Fitting an antibody to the helices of an HPt domain

A helical protein surface poses a mixed chemical problem: a binder must cover oily side chains while leaving their polar and charged neighbors with partners or access to water. The site considered here, on an HPt domain-containing protein from Candida/Metschnikowiaceae, placed leucine, methionine and aromatic rings among glutamates, glutamines and histidines. The binder was an antibody Fv.

The target sequence was: MSQEQKEKLEKSGLVEWSVFSELVAMDEDEEEFSKGLCQTFVNQFKETAQEIDDNLKSKNLEKLSSLGHYLKGSAAALGLKSISTQCERIQNYGHRVNFDNFKPEKDVDEETDEFWITLIQDAVNKAKSGFEESKAALDEYFEDEL

The starting antibody was: VH: EVQLVQSGAEVKKPGASVKVSCKASGYTFTSSLMYWVRQAPGQGLEWIGEIDPRTGVKNFNEKFKSRATLTVDTSTSTAYLELSSLRSEDTAVYYCARSSPDYYWGQGTLVTVSS VL: DIQMTQSPSSLSASVGDRVTITCKASQNIFIALAWFQQKPGKAPKGLIRSGFALQSGVPSRFSGSGSGTDFTLTISSLQPEDFATYYCQQYPGDVSTFGQGTKVEIK

Here is the predicted structure of the unmutated complex.
């Protein structure tokens, strides 16, 4: 990748460069390492997001927390902080912990699972938006559709 | 510079409880999950559970969920594992470990359970 | 529950040998895998996080690779201090598990 493309991705604020650059450094030892890993993440995000949507319908907070934890770690490992931040919310709300004091637009009884599902839905929507933005920036960086 | 210093060895009878402490230094205590892991003599590593010192959220290996309690005291940067209803099979070295950004392990605490 | 299976369970090698140890997950864990070294009577020591990323102070002869279900730890030129037991650990969700360990012995 050109130095200009690296600088554009870094300045985008969509990746934590100190983390992502570790992937890029591996390209010296293994051809297209960073691209292959990002492709794998894109595929797994889509699959896991479907599983999250299913568990939102069934209101399975325990499973939602586990899936959020999974995506949080996967996104963080690539430096995709806009995604990992929202997945952290999914994880904690699935444990019924409002660690960031987020207030839903709807006035929902905090004693109900519906309250936690409402907070998770907000985090999921934002994670999906972060994913589309990050993928677009990575597509441009790699000069290829991931 | 990062250090995890655990409490000393314990000898317990079956049915008792044990509480192992892990004092952290050299980093921001609330910035990383704290893992608990044990190793029986001659055996491999077994994950017990984890606690997020910032949120208090805990996750457990199902095997230990009914008997293990994980707590933290953020004012002293100390994590605690309490294991109740001890059996001879619980004889092991118990470790705390910080999970990120790099793994650091405590020195281990031998808990011996004998009748 | 995700099972981690290491191969081989033990191996014998000489100083200077290239050693590979594999770890297979029962489910896709992306790259949420760590490698540890443990010597008798001592606490484990972190080697690699995220499947590939070397921890501070770990010699460059150690490397990790893989994603999904199949992971490899490689020691490019075995040194006397590398005779130990090696463990992998998965951590992508709420529950973590270790592999059973691989003992690397001097021959």
């Amino acid at each position: 990748m050109s130095q200009e493309q690296k600088e554009k991705l870094e300045k985008s604020g969509l990746v934590e460069w100190s983390v992502f650059s570790e992937l890029v450094a591996m390209d010296e030892d293994e051809e297209e390492f960073s691209k292959g890993l990002c492709q794998t993440f894109v595929n797994q995000f889509k699959e896991t997001a479907q599983e999250i949507d299913d568990n939102l319908k069934s209101k399975n907070l325990e499973k939602l927390s586990s899936l959020g934890h999974y995506l949080k770690g996967s996104a963080a490992a690539l430096g995709l902080k806009s995604i990992s931040t929202q997945c952290e919310r999914i994880q904690n709300y699935g444990h019924r912990v409002n660690f960031d004091n987020f207030k839903p637009e709807k006035d929902v009884d905090e004693e109900t699972d519906e309250f936690w599902i409402t907070l998770i839905q907000d985090a999921v929507n934002k994670a999906k938006s972060g994913f589309e933005e990050s993928k677009a920036a990575l597509d441009e960086y790699f000069e290829d559709e991931l | 510079e990062v250090q995890l210093v655990q409490s000393g060895a314990e000898v317990k009878k079956p049915g008792a409880s044990v509480k192992v402490s892990c004092k952290a230094s050299g980093y921001t205590f609330t910035s990383s999950l704290m893992y608990w892991v044990r190793q029986a003599p001659g055996q491999g590593l077994e994950w017990i559970g984890e606690i997020d010192p910032r949120t208090g959220v805990k996750n457990f290996n199902e095997k230990f969920k009914s008997r293990a309690t994980l707590t933290v005291d953020t004012s002293t940067s100390t994590a605690y594992l309490e294991l109740s209803s001890l059996r001879s099979e619980d004889t092991a070295v118990y470790y705390c470990a910080r999970s990120s950004p790099d793994y650091y392990w405590g020195q281990g605490t031998l808990v011996t359970v004998s009748s | 529950d995700i099972q981690m299976t290491q191969s081989p369970s033990s191996l014998s090698a000489s100083v200077g040998d290239r050693v590979t140890i594999t770890c297979k997950a029962s489910q896709n864990i992306f790259i949420a895998l760590a490698w540890f070294q443990q010597k008798p009577g001592k606490a484990p020591k972190g080697l690699i996080r995220s499947g590939f990323a070397l921890q501070s102070g770990v010699p460059s002869r150690f490397s990790g690779s893989g994603s999904g279900t199949d992971f490899t730890l490689t020691i490019s030129s075995l040194q006397p201090e590398d005779f130990a037991t090696y463990y992998c650990q998965q951590y992508p969700g709420d529950v973590s598990t270790f592999g059973q360990g691989t003992k690397v012995e001097i021959k």

Residues are numbered sequentially along each chain, and antibody positions are marked heavy or light. All binding outcomes rest on evaluating predicted interfaces, so both structures and results were computed, not measured. Each candidate was compared with the parent sequence, meaning the best design up to that point.

The first candidate, light Y91S, replaced a CDR-L3 tyrosine that had no consistent contact with the target. Predicted affinity increased. The serine had no consistent contact either, while light D94 gained a hydrogen bond to target S66, and the bonds from heavy N59 to target H95 and from light P92 to target Y70 disappeared. Removing the ring may have let the loop settle differently, though the contacts gave no clear explanation. This became the parent sequence.

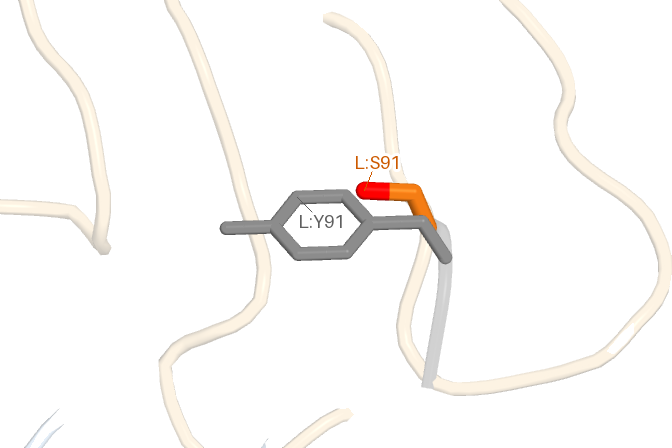
Light Y91S, with no target residue near enough to draw; close-ups show the old side chain in gray, the new one in orange and target residues in blue. In every panel, a dashed line is a polar contact in that particular model; the text counts only contacts that most of the models share.

Heavy E50L changed a CDR-H2 glutamate that only grazed target H69. The candidate came out behind in the prediction and was dropped. Leucine grazed the same histidine, and light N28 lost its hydrogen bond to target Q44. The glutamate may have supported the antibody's loops, but its direct contacts did not explain the result.

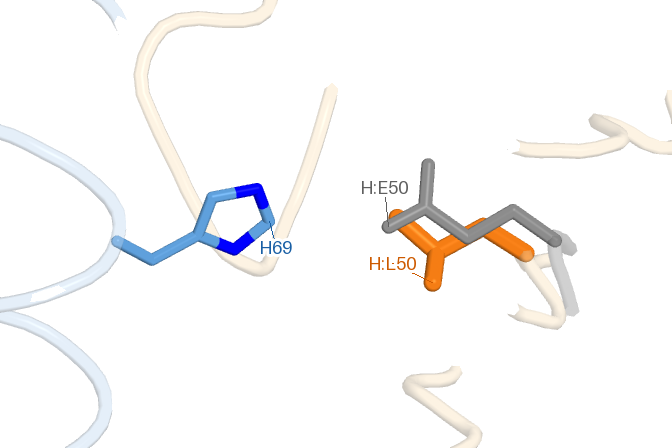
Heavy E50L beside target H69.

Also in CDR-H2, heavy T55 rested against target loop residues V97 and F99. With heavy T55V, predicted binding was essentially unchanged. Valine, similar in shape but lacking the hydroxyl, retained only the F99 contact, which suggested a tolerant position. The parent sequence kept threonine.

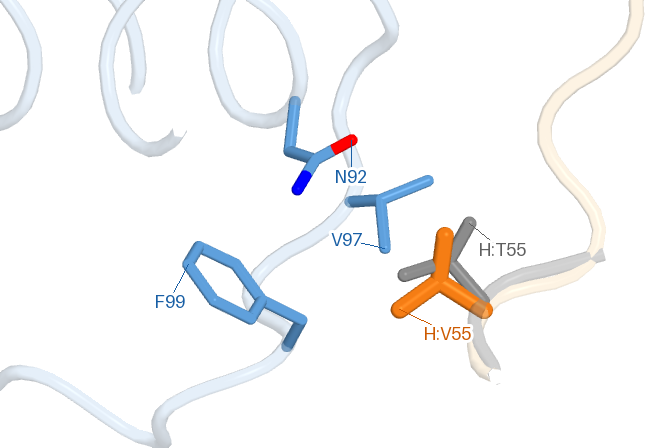
Heavy T55V with target N92, V97 and F99.

Light P92R replaced a CDR-L3 proline lying against target Y70. The modelled interface improved, and the substitution joined light Y91S in the parent sequence. Arginine lay against the same tyrosine and formed no new salt bridge. Its long side chain might have suited the ring, or losing proline might have freed the backbone.

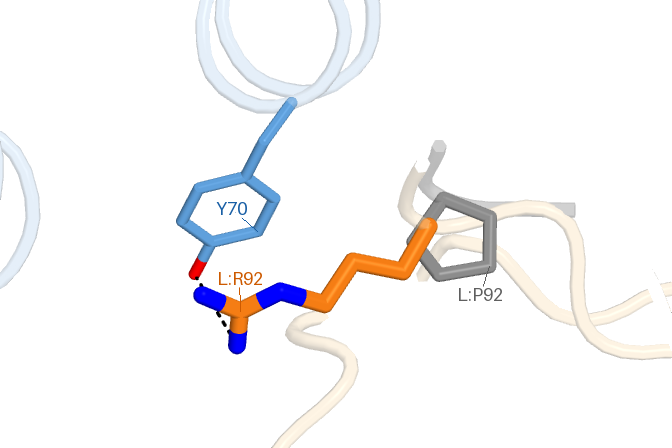
Light P92R next to target Y70.

Light R92T then exchanged that arginine, with its Y70 contact, for a short neutral residue. Predicted affinity held about level, and arginine stayed. Threonine only brushed target H69 and Y70, so neither length nor charge appeared necessary. Relief from proline's constraint was the likelier reason for the earlier gain.

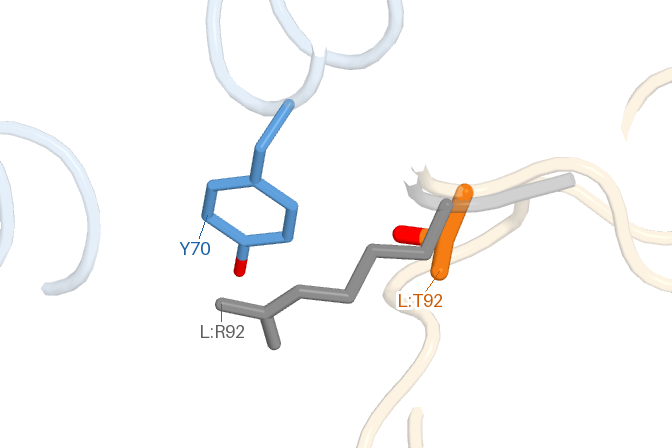
Light R92T next to target Y70.

Further along CDR-L3, light D94 hydrogen-bonded to target S66 and H69 and sat against S66. Light D94G left predicted binding much as it was and was not adopted. Glycine bonded to H69 through its backbone, while light G93 lost its own bond to that histidine. Heavy N59 regained its bond to target H95, and light F30 traded contact with target Q44 for Y70. These adjustments may have offset the missing carboxylate.

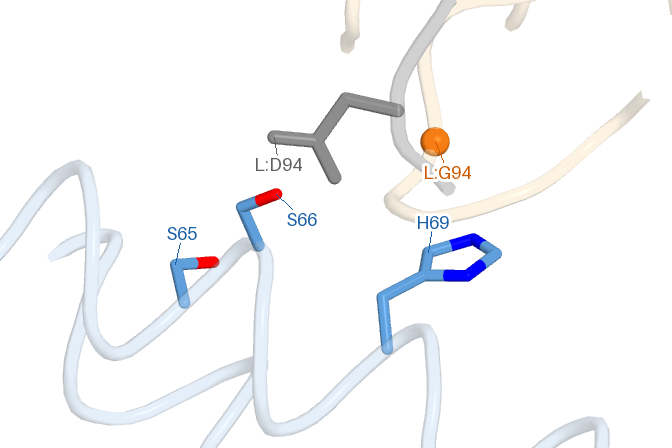
Light D94G with target S65, S66 and H69.

Light F30S altered a CDR-L1 phenylalanine nestled among target L37, T40, F41, Q44, S74 and L78. Predicted affinity fell sharply, and the candidate was discarded. Serine scarcely reached L37, and heavy R54 and V57 lost their packing against target F99 and V97. New polar contacts, including a salt bridge from heavy K65 to target E62, apparently could not replace a ring filling a largely hydrophobic pocket.

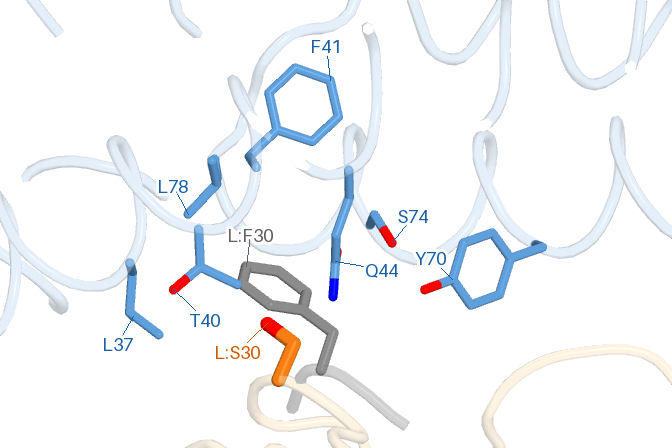
Light F30S among target L37, T40, F41, Q44, Y70, S74 and L78.

Light F30V put a small hydrophobic side chain in that same pocket. This candidate finished far behind in the prediction and was also dropped. Valine made only glancing contact with target L37, Q44 and S74, and the salt bridge from light R49 to target E22 vanished, although light R92 gained hydrogen bonds. Oiliness without sufficient reach seemed inadequate.

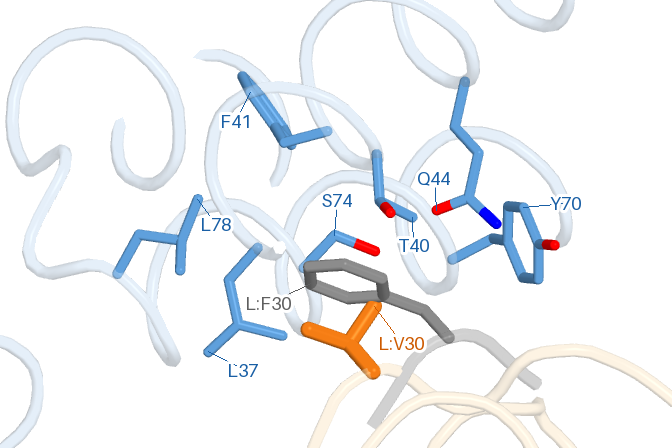
Light F30V among target L37, T40, F41, Q44, Y70, S74 and L78.

Heavy N59G removed a CDR-H2 side chain that skimmed target H69, Q91 and H95. Predicted binding hardly moved. Glycine made no lasting contact, implying that the asparagine had contributed little. The parent sequence was retained.

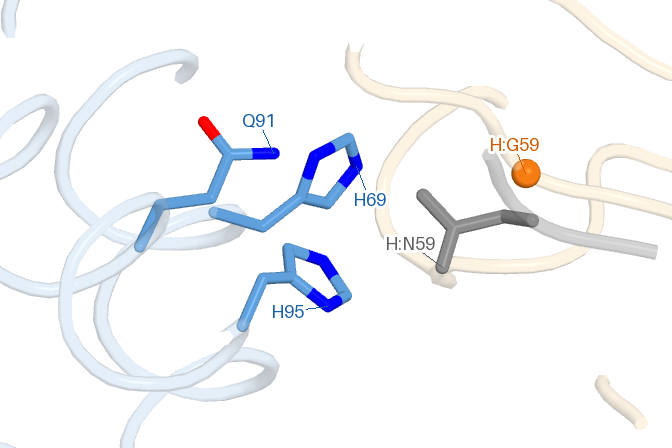
Heavy N59G near target H69, Q91 and H95.

Light F30D introduced a negative charge where the phenylalanine met target L37, F41, L78 and their polar neighbors. The modelled interface deteriorated severely, and the substitution was rejected. No reliable binding pose emerged, so new contacts could not be assigned. Losing the ring and stripping water from a carboxylate would both plausibly be costly here.

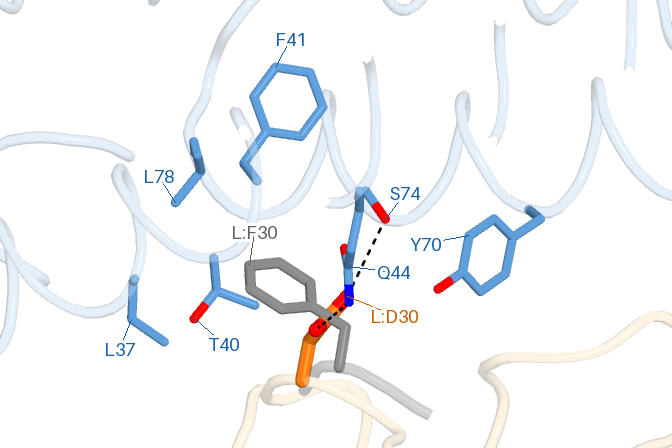
Light F30D with target L37, T40, F41, Q44, Y70, S74 and L78.

Light A32L enlarged a CDR-L1 alanine that had no regular target contact. The candidate came out ahead in the prediction and became the parent sequence. Leucine packed against target Y70 and G73, although light F30 lost contact with target L37. Glycine leaves a shallow hollow on a helix, and the longer nonpolar side chain probably filled space that alanine could not.

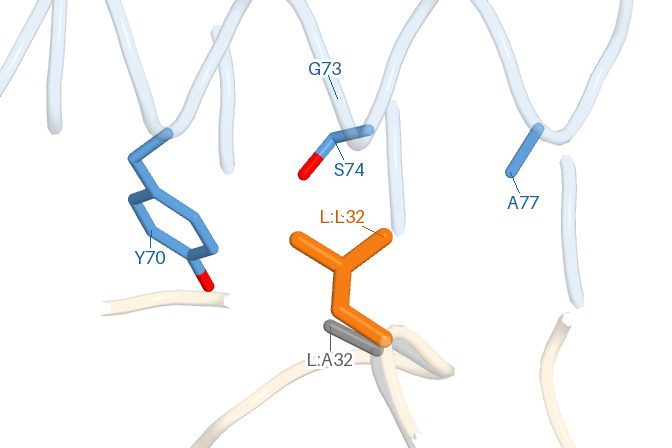
Light A32L with target Y70, G73, S74 and A77.

In CDR-L2, light F52 covered target E22, L23, M26 and F33. Light F52W brought no appreciable change in predicted affinity, so phenylalanine remained. Tryptophan covered the same residues, while light D94 lost its hydrogen bond to target S66. The patch seemed to accept a larger ring without rewarding it.

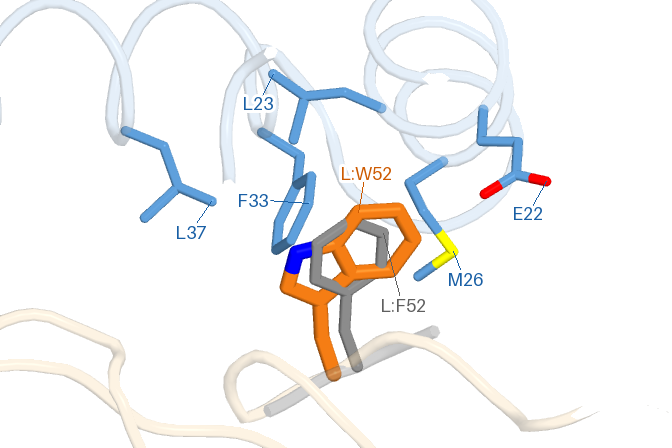
Light F52W against target E22, L23, M26, F33 and L37.

Heavy T55I revisited a threonine that now hydrogen-bonded to target N92 and packed against N92 and F99. Predicted binding was about the same, and the substitution was not kept. Isoleucine retained only the F99 contact, amid scattered gains and losses elsewhere. As with valine, the hydroxyl appeared dispensable.

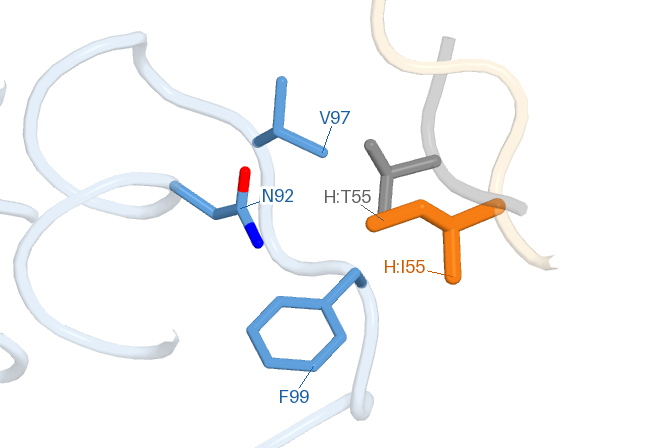
Heavy T55I with target N92, V97 and F99.

Light S50T added a methyl group to a CDR-L2 serine at the fringe of target A77. The candidate drew level in the prediction, leaving the parent sequence in place. Threonine did pack against A77, but the added surface was presumably too small to matter.

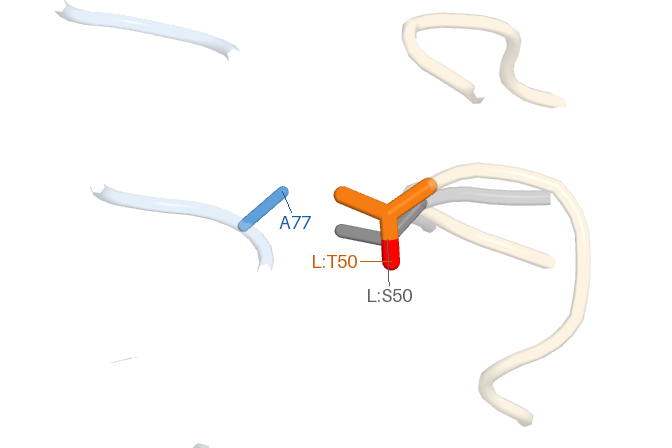
Light S50T beside target A77.

Light F30N replaced the ring that, in this parent sequence, contacted target T40, F41, Q44, Y70, S74 and L78. Predicted binding was reduced, and phenylalanine stayed. Asparagine hydrogen-bonded to Q44 and lay against Y70 but no longer packed against F41 or L78, probably a poor exchange. The loss was milder than for the earlier replacements, though the different parent prevented a clean comparison.

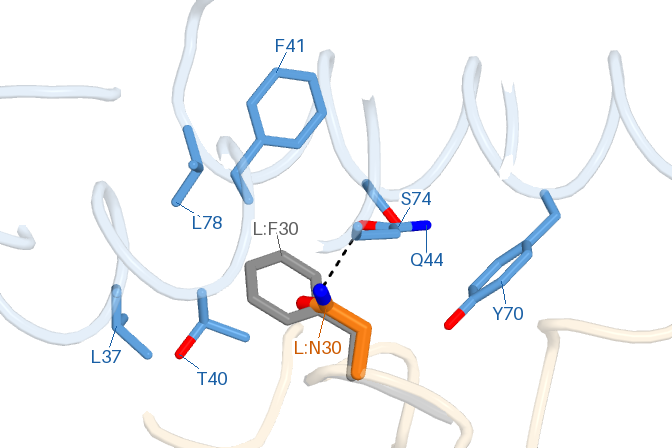
Light F30N among target L37, T40, F41, Q44, Y70, S74 and L78.

Light N28D changed a CDR-L1 asparagine in faint contact with target Q44 and Y70. Predicted affinity was little altered, and the candidate was set aside. Aspartate hydrogen-bonded to Q44, and heavy V57 gained contact with target N92. A bond at the pocket's rim may merely have replaced one with water.

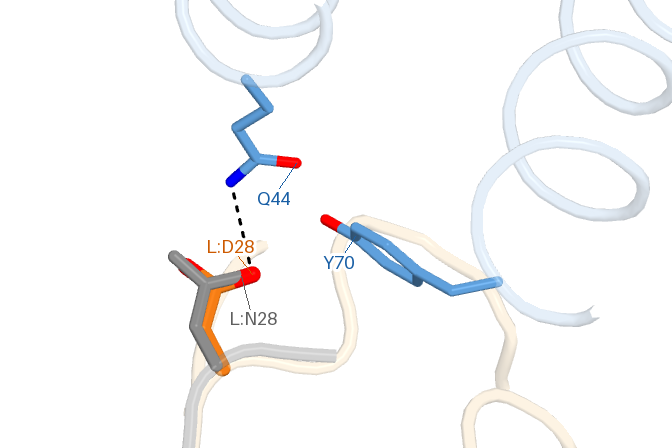
Light N28D near target Q44 and Y70.

Light F52N placed an amide where the ring covered target E22, L23, M26 and F33. Predicted affinity decreased, so the parent sequence stood. Asparagine kept only the F33 contact. Together with the tryptophan result, this suggested that the patch needed broad nonpolar coverage.

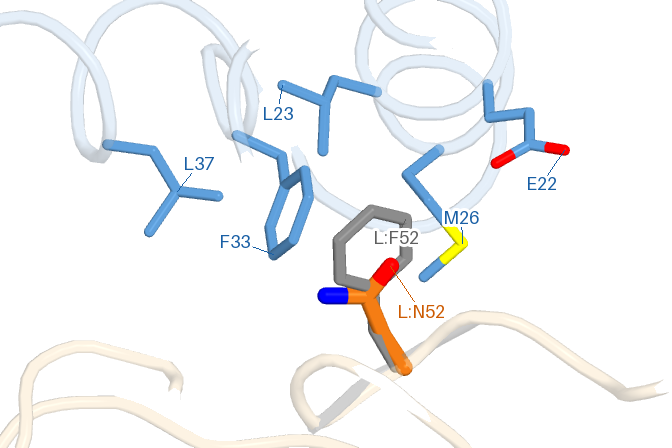
Light F52N against target E22, L23, M26, F33 and L37.

The best design overall carried light A32L + Y91S + P92R. It came out far ahead of the starting antibody in the prediction, with a confidently modelled interface.

Its sequence was: VH: EVQLVQSGAEVKKPGASVKVSCKASGYTFTSSLMYWVRQAPGQGLEWIGEIDPRTGVKNFNEKFKSRATLTVDTSTSTAYLELSSLRSEDTAVYYCARSSPDYYWGQGTLVTVSS VL: DIQMTQSPSSLSASVGDRVTITCKASQNIFILLAWFQQKPGKAPKGLIRSGFALQSGVPSRFSGSGSGTDFTLTISSLQPEDFATYYCQQSRGDVSTFGQGTKVEIK

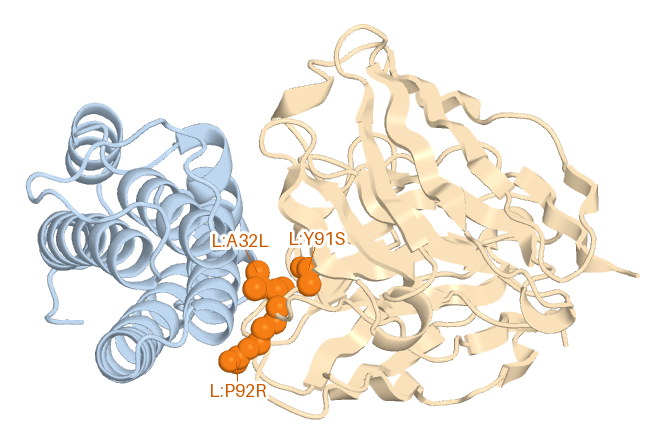
The final complex, with the target in pale blue, the antibody in pale orange and side chains differing from the start as orange spheres.

For this target, the predictions favored two aromatic anchors: phenylalanine at light 30, in the pocket lined by target F41 and L78, and phenylalanine or tryptophan at light 52, over target L23, M26 and F33. They also favored leucine over alanine at light 32, against target Y70 and G73. In CDR-L3, whose backbone hydrogen-bonded to target H69, they preferred serine to tyrosine at light 91 and arginine or threonine to proline at light 92.

The final model also held salt bridges from heavy R54 to target E88 and from light R49 to target E22, though neither arginine was varied. Heavy 55 and 59 and light 28, 50 and 94 tolerated the substitutions tried, without predicted benefit. The changes to avoid, by these predictions, were leucine in place of heavy E50, asparagine at light 52 and, above all, a small, polar or acidic side chain at light 30.